Interviewer: A methionine on one helix of YgiN, a quinol monooxygenase from the Terrabacteria group, marks a hydrophobic patch that runs onto neighbouring strands. That patch is our site.

The target sequence is: MSRYGMNVKFTAQPGQREALADILLEAAELARPDRDCELYIVHVSDTEPDTIWVNEVWSSKDAHDAALALEETRASIQRAMPLIAGVEAISLLPLGGKGL

The starting nanobody is: QVQLVESGGGLVQAGGSLRLSCAASGRISSNYAMGWFRQAQGKEREFVATIIIIFRLPYYTNSVKGRFTISRDDATNTVYLQMNSLKPEDTAIYYCAAQENIPVGELYEPDGYDYWGQGTQVTVSS

Modelled complex:
Amino acid sequence: MSRYGMNVKFTAQPGQREALADILLEAAELARPDRDCELYIVHVSDTEPDTIWVNEVWSSKDAHDAALALEETRASIQRAMPLIAGVEAISLLPLGGKGL
Amino acid sequence: QVQLVESGGGLVQAGGSLRLSCAASGRISSNYAMGWFRQAQGKEREFVATIIIIFRLPYYTNSVKGRFTISRDDATNTVYLQMNSLKPEDTAIYYCAAQENIPVGELYEPDGYDYWGQGTQVTVSS
């Protein structure tokens, strides 16, 4: 099965980047025991004050989609939604690398 | 430069089912919300359902919850609306709509959507 990657750019509402990052870090901690989630890193941009980047690698697209369907994941996204001013994502096919 | 094409409308008896399809062409990304509005004769266009594609997160107007299901096929860039237990009140032109970037709080309003299909008629007879 092909691994599945995503780079997700979140733009937070003004003044809300830290709150949004906290929710995303909670999601990363919940994903830690899930072996299908191979990488989930939350970054803040050092040049754009409202920007967060999340890098994800999953064992498959189906594993990623199944995780999004979980009640706990949906609840976290719903808590995050009022803090989000924009979201952009790029789907990727990971070849490997350090950390994987 | 997204084009949306609806299909699957028609005439059905109350209690019946229809599945609407919305095929998207052009440059569409996982960032879009895609969904359905409807307009009954003499009324304003109203929200029915939308799915936030990147989150696989559906939203529904109250009158259709439990009866309608929105879904997405990523391979074909197609969004579906499965409409079960149809009522005469569901009679309307159904429009597919998409918004390119999702501002918080605009999922339910027509003004929040950037692209629109031409509509497909759904008629539910008593």

How do they meet?

Designer: Every structure and outcome here is predicted, and none is measured. Numbering is sequential along each chain, without an antibody scheme. In the binder's CDR2, F55 rests against target F10, I77 and that methionine, M81, while I54 meets the strands. V104 in CDR3 also reaches M81.

Interviewer: What happens in the first trial, S30V/R56D/L57V?

Designer: Predicted binding is far weaker. Originally, binder R56 forms a salt bridge with target D65, L57 leans on target R74, and S30 grazes target A89. The variant cannot be placed confidently, so the responsible substitution is unclear.

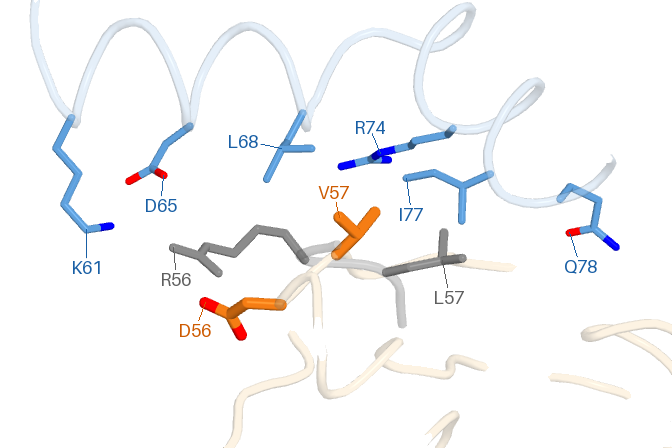
R56D/L57V near target D65 and R74, with old side chains gray, new ones orange and target residues blue. Here and below, any dashes link polar atoms that lie close in one sampled model; the text goes by what most predictions agree on, which may be fewer bonds.

Interviewer: And S29D/R56G/L57V?

Designer: It also underperforms badly in silico, with no reliable placement. Binder S29 has no steady contact to lose, while glycine removes the side chain behind the salt bridge. Both trials shorten L57, making that another suspect.

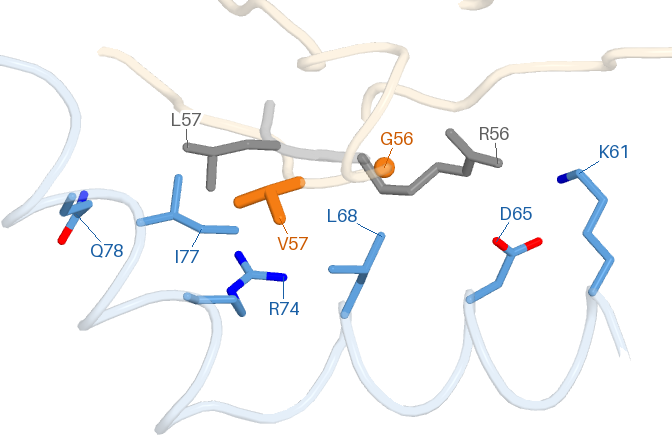
R56G/L57V near target D65, L68 and R74.

Interviewer: What about I54V/N101G/P103I?

Designer: It is predicted to bind far better and becomes the baseline. The smaller V54 keeps target M6 and A89 but releases V87, which binder F55 now reaches. Binder L57 moves from target R74 to M81 as I52 withdraws, and N31 gains target A89. G101 and I103 only brush the target, so they may act through loop shape. No substitution can take sole credit.

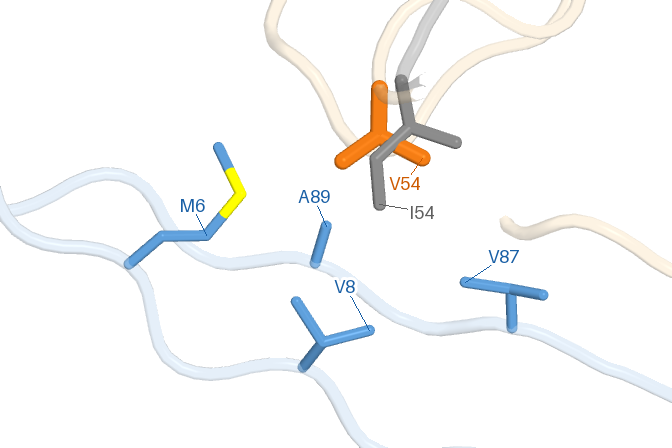
I54V beside target M6, V87 and A89.

Interviewer: Suppose V54I is made alone?

Designer: Predicted binding is weaker. Both residues touch target M6 and A89, so the contacts don't explain it. Isoleucine's extra carbon may fit less comfortably.

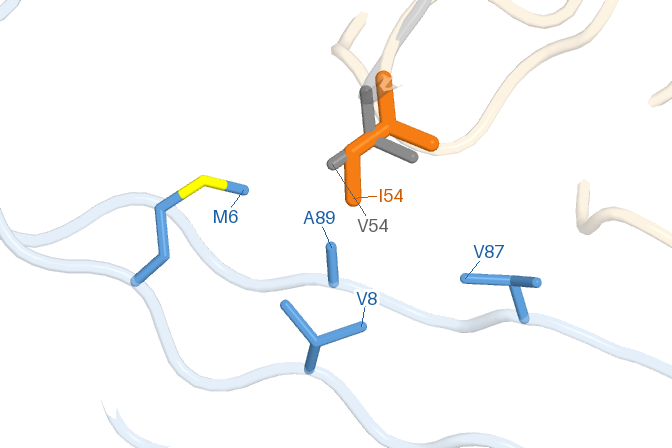
V54I beside target M6 and A89.

Interviewer: How does I52L/F55V/L57I fare?

Designer: By the model, it is much less likely to bind, and no dependable complex emerges. Binder I52 skims target M81, L57 rests on it, and F55 spans target F10, I77, M81 and V87. Valine probably cannot fill the ring's space, though all three substitutions could matter.

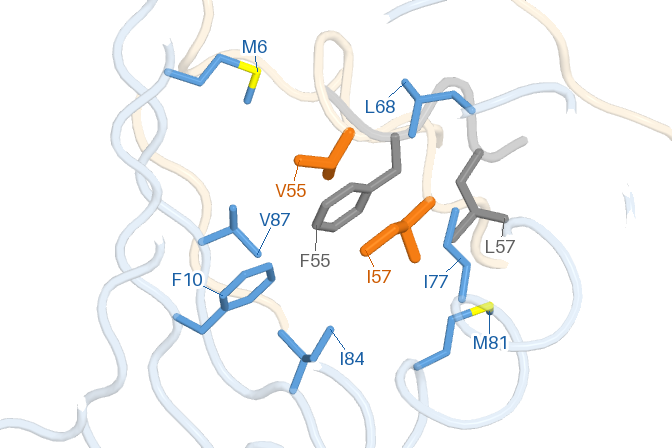
F55V/L57I among target F10, I77 and M81.

Interviewer: And N31E/F55L?

Designer: It underperforms in silico. E31 still touches target A89 but loses asparagine's hydrogen bond to that backbone and its contact with target E88, whose negative charge may repel glutamate. Of the ring's four packing partners, L55 keeps only F10. A new backbone hydrogen bond to target R74 and binder Y59 settling onto M81 apparently don't compensate.

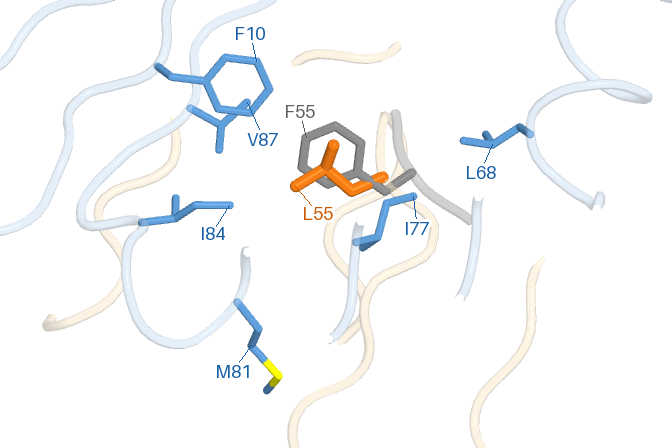
F55L among target F10, I77, M81 and V87.

Interviewer: What does S30T/I102R do?

Designer: Predicted binding is much weaker. T30 loses serine's hydrogen bond to target S91. Binder I102 lies against target V87 and pairs with its backbone, whereas arginine hardly touches it. Binder V104 also loses its backbone bond to target A85, suggesting that CDR3 loosens from the strand.

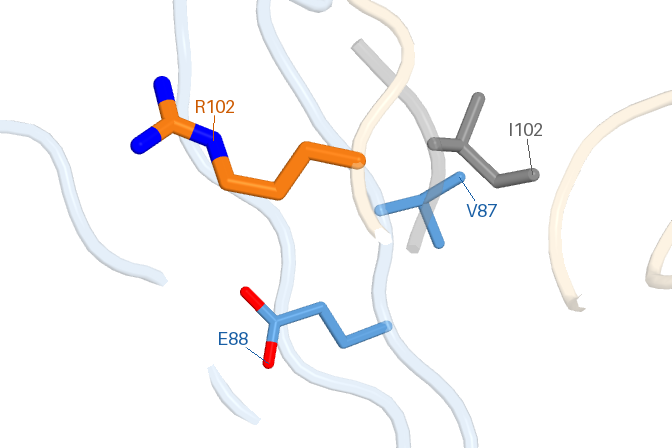
I102R beside target V87 and E88.

Interviewer: And P58V/Y59F?

Designer: It is predicted to bind worse. Position 58 loses a faint contact with target R74, and either ring at 59 only grazes target M81. The contacts explain little; proline's rigidity or tyrosine's hydroxyl may support the loop.

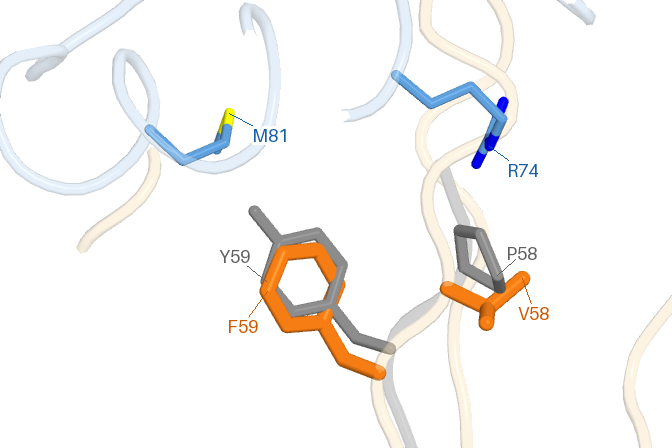
P58V/Y59F near target R74 and M81.

Interviewer: What about R56D by itself?

Designer: It outperforms the baseline in silico and is carried forward. Aspartate gives up the salt bridge to target D65 and contact with L68, but keeps the backbone hydrogen bond to target R74. It also removes a positive charge near target K61, plausibly relieving repulsion. The first trial included this substitution, so a group's result need not apply to each member.

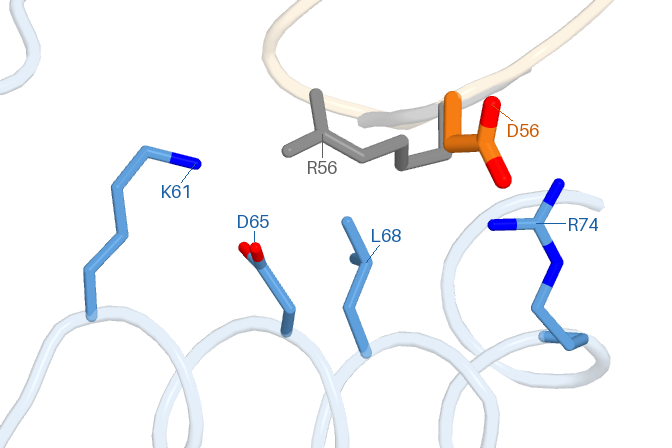
R56D near target K61, D65, L68 and R74.

Interviewer: How about V54I/L57D?

Designer: It is predicted to bind far worse. D57 gains a salt bridge with target R74 and touches I77, but leaves M81. I54 trades target A89 for V8 and V87. Losing hydrophobic cover on methionine may outweigh the new charge pair, although V54I is already unfavorable alone.

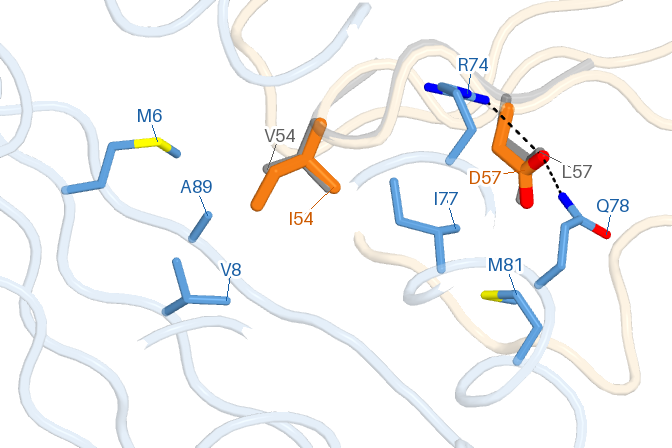
V54I/L57D near target M6, R74 and M81.

Interviewer: And F55Y/V104I?

Designer: The model makes it less likely to bind. I104 keeps valine's contacts, while Y55 loses target M81 and V87. That points tentatively to tyrosine's hydroxyl being awkward in a nonpolar pocket.

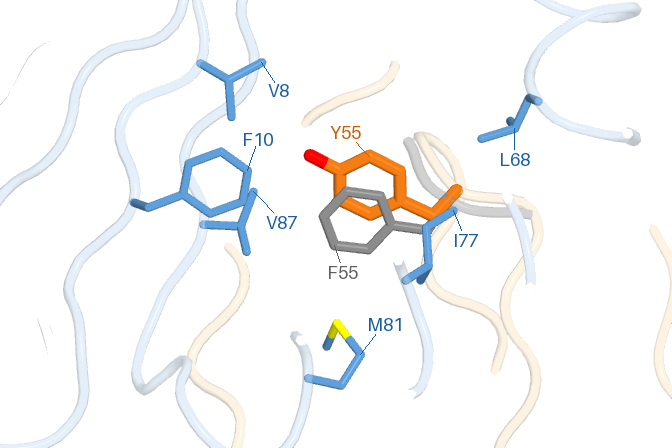
F55Y among target F10, I77, M81 and V87.

Interviewer: What comes of G101Q?

Designer: Predicted binding is far weaker. Glycine only brushes target V87. Glutamine reaches target E88, but binder V104 loses its packing against target A85. The loop probably needs glycine's small size or backbone freedom.

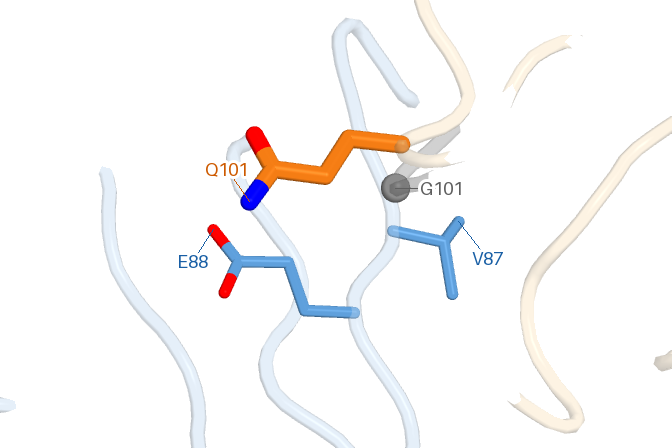
G101Q beside target V87 and E88.

Interviewer: And S29D/S30V?

Designer: Predicted binding is stronger, and both join the baseline. Serine's glancing contacts give way to valine sitting against target A89, I90 and S91. D29, like S29, has no steady partner, so valine's nonpolar fit on the strand is the likelier cause, though it isn't isolated.

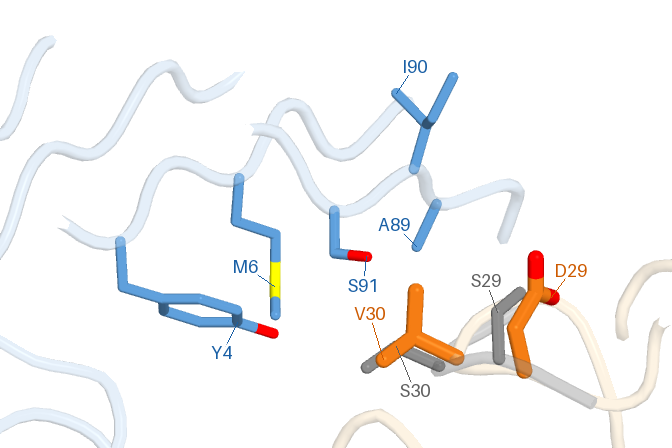
S29D/S30V near target A89, I90 and S91.

Interviewer: What about V30M?

Designer: It underperforms by a wide margin in silico. Methionine keeps the same three partners, but binder V54 loses target M6 and A89, and F55 loses a backbone hydrogen bond to target R74. The longer side chain seems to displace CDR2.

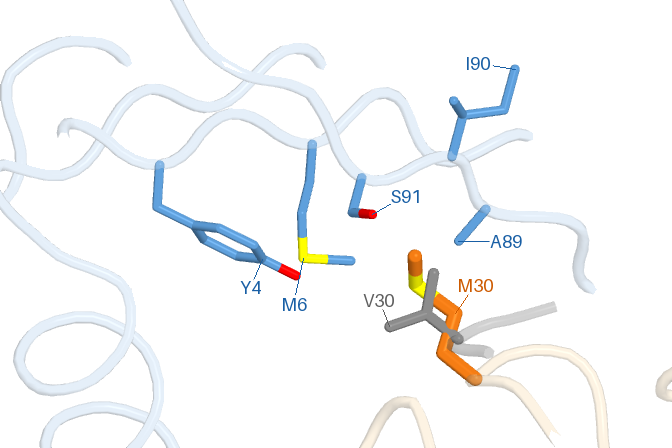
V30M near target M6, A89 and S91.

Interviewer: And V30S/E100P?

Designer: It is predicted to bind worse. Serine returns to skimming the strands, consistent with valine's packing being useful. Position 100 has no steady target contact either way, but proline could alter CDR3's shape.

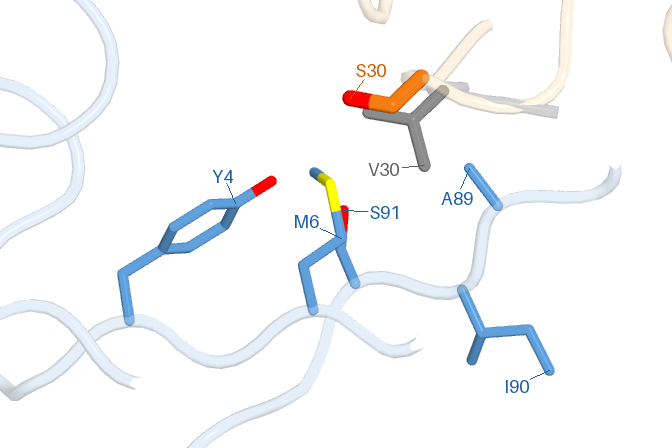
V30S near target Y4, M6, A89 and S91.

Interviewer: How does L57V/Y59R/I102G turn out?

Designer: It is far less likely to bind, by the model, and its position is uncertain. In the baseline, L57 covers target M81, Y59 grazes it, and I102 holds target V87. Trimming two hydrophobic side chains plausibly undermines both loops, and the added charge may contribute.

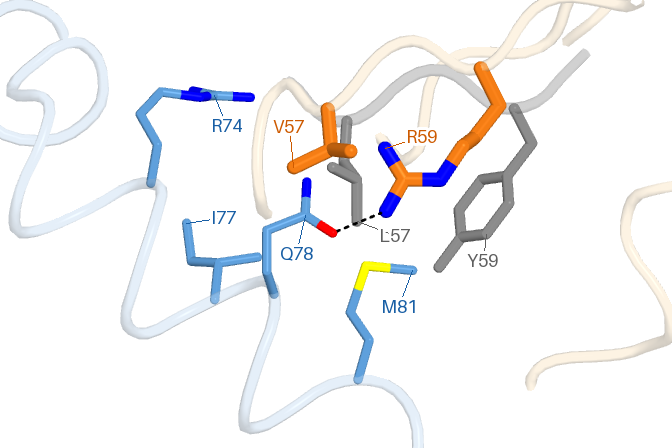
L57V/Y59R near target R74, Q78 and M81.

Interviewer: And V30I/P58T?

Designer: Predicted binding is about unchanged, so the baseline stays. I30 keeps valine's partners and adds target M6, while binder V54 loses M6, perhaps an even exchange. T58 drops proline's faint contact with target R74.

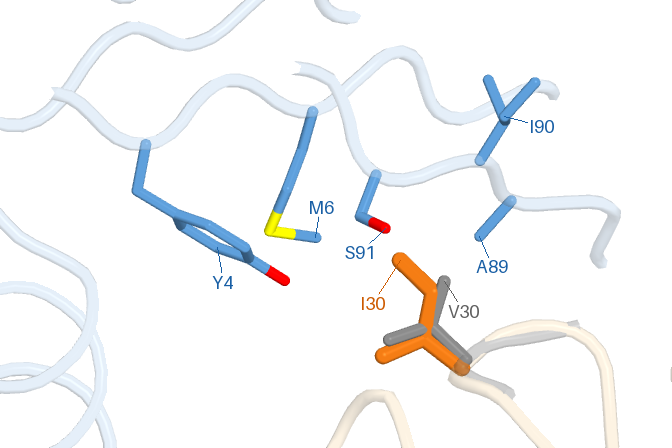
V30I near target M6, A89, I90 and S91.

Interviewer: Which design is best overall?

Designer: The one carrying S29D/S30V/I54V/R56D/N101G/P103I. It is predicted to bind far better than the start, with a confidently modelled interface.

Its sequence is: QVQLVESGGGLVQAGGSLRLSCAASGRIDVNYAMGWFRQAQGKEREFVATIIIVFDLPYYTNSVKGRFTISRDDATNTVYLQMNSLKPEDTAIYYCAAQEGIIVGELYEPDGYDYWGQGTQVTVSS

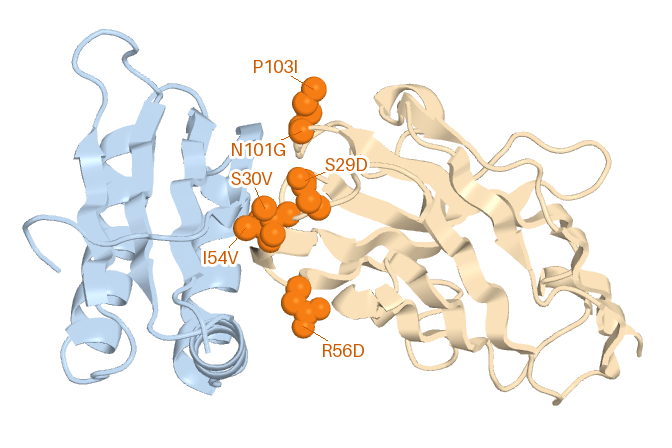
The final complex, with the target pale blue, the binder pale orange and side chains differing from the start as orange spheres.

Interviewer: What does this target want from a binder?

Designer: The predictions favor closely fitted hydrophobic side chains: phenylalanine at binder 55 against target F10, I77, M81 and V87, leucine at 57 over M81, and valine at 54 against target M6 and A89. Binder position 30 suits valine or isoleucine.

Along the target's strand, they favor hydrogen bonds from binder N31, I102 and V104 to the backbones of A89, V87 and A85 respectively, with glycine at binder 101. Near target K61, which forms a salt bridge with the binder's framework D74, aspartate is preferred to arginine at 56.

They disfavor methionine at binder 30, isoleucine at 54 and glutamine at 101. Replacing F55, L57 or I102 also looks costly, though that evidence comes only from combined substitutions.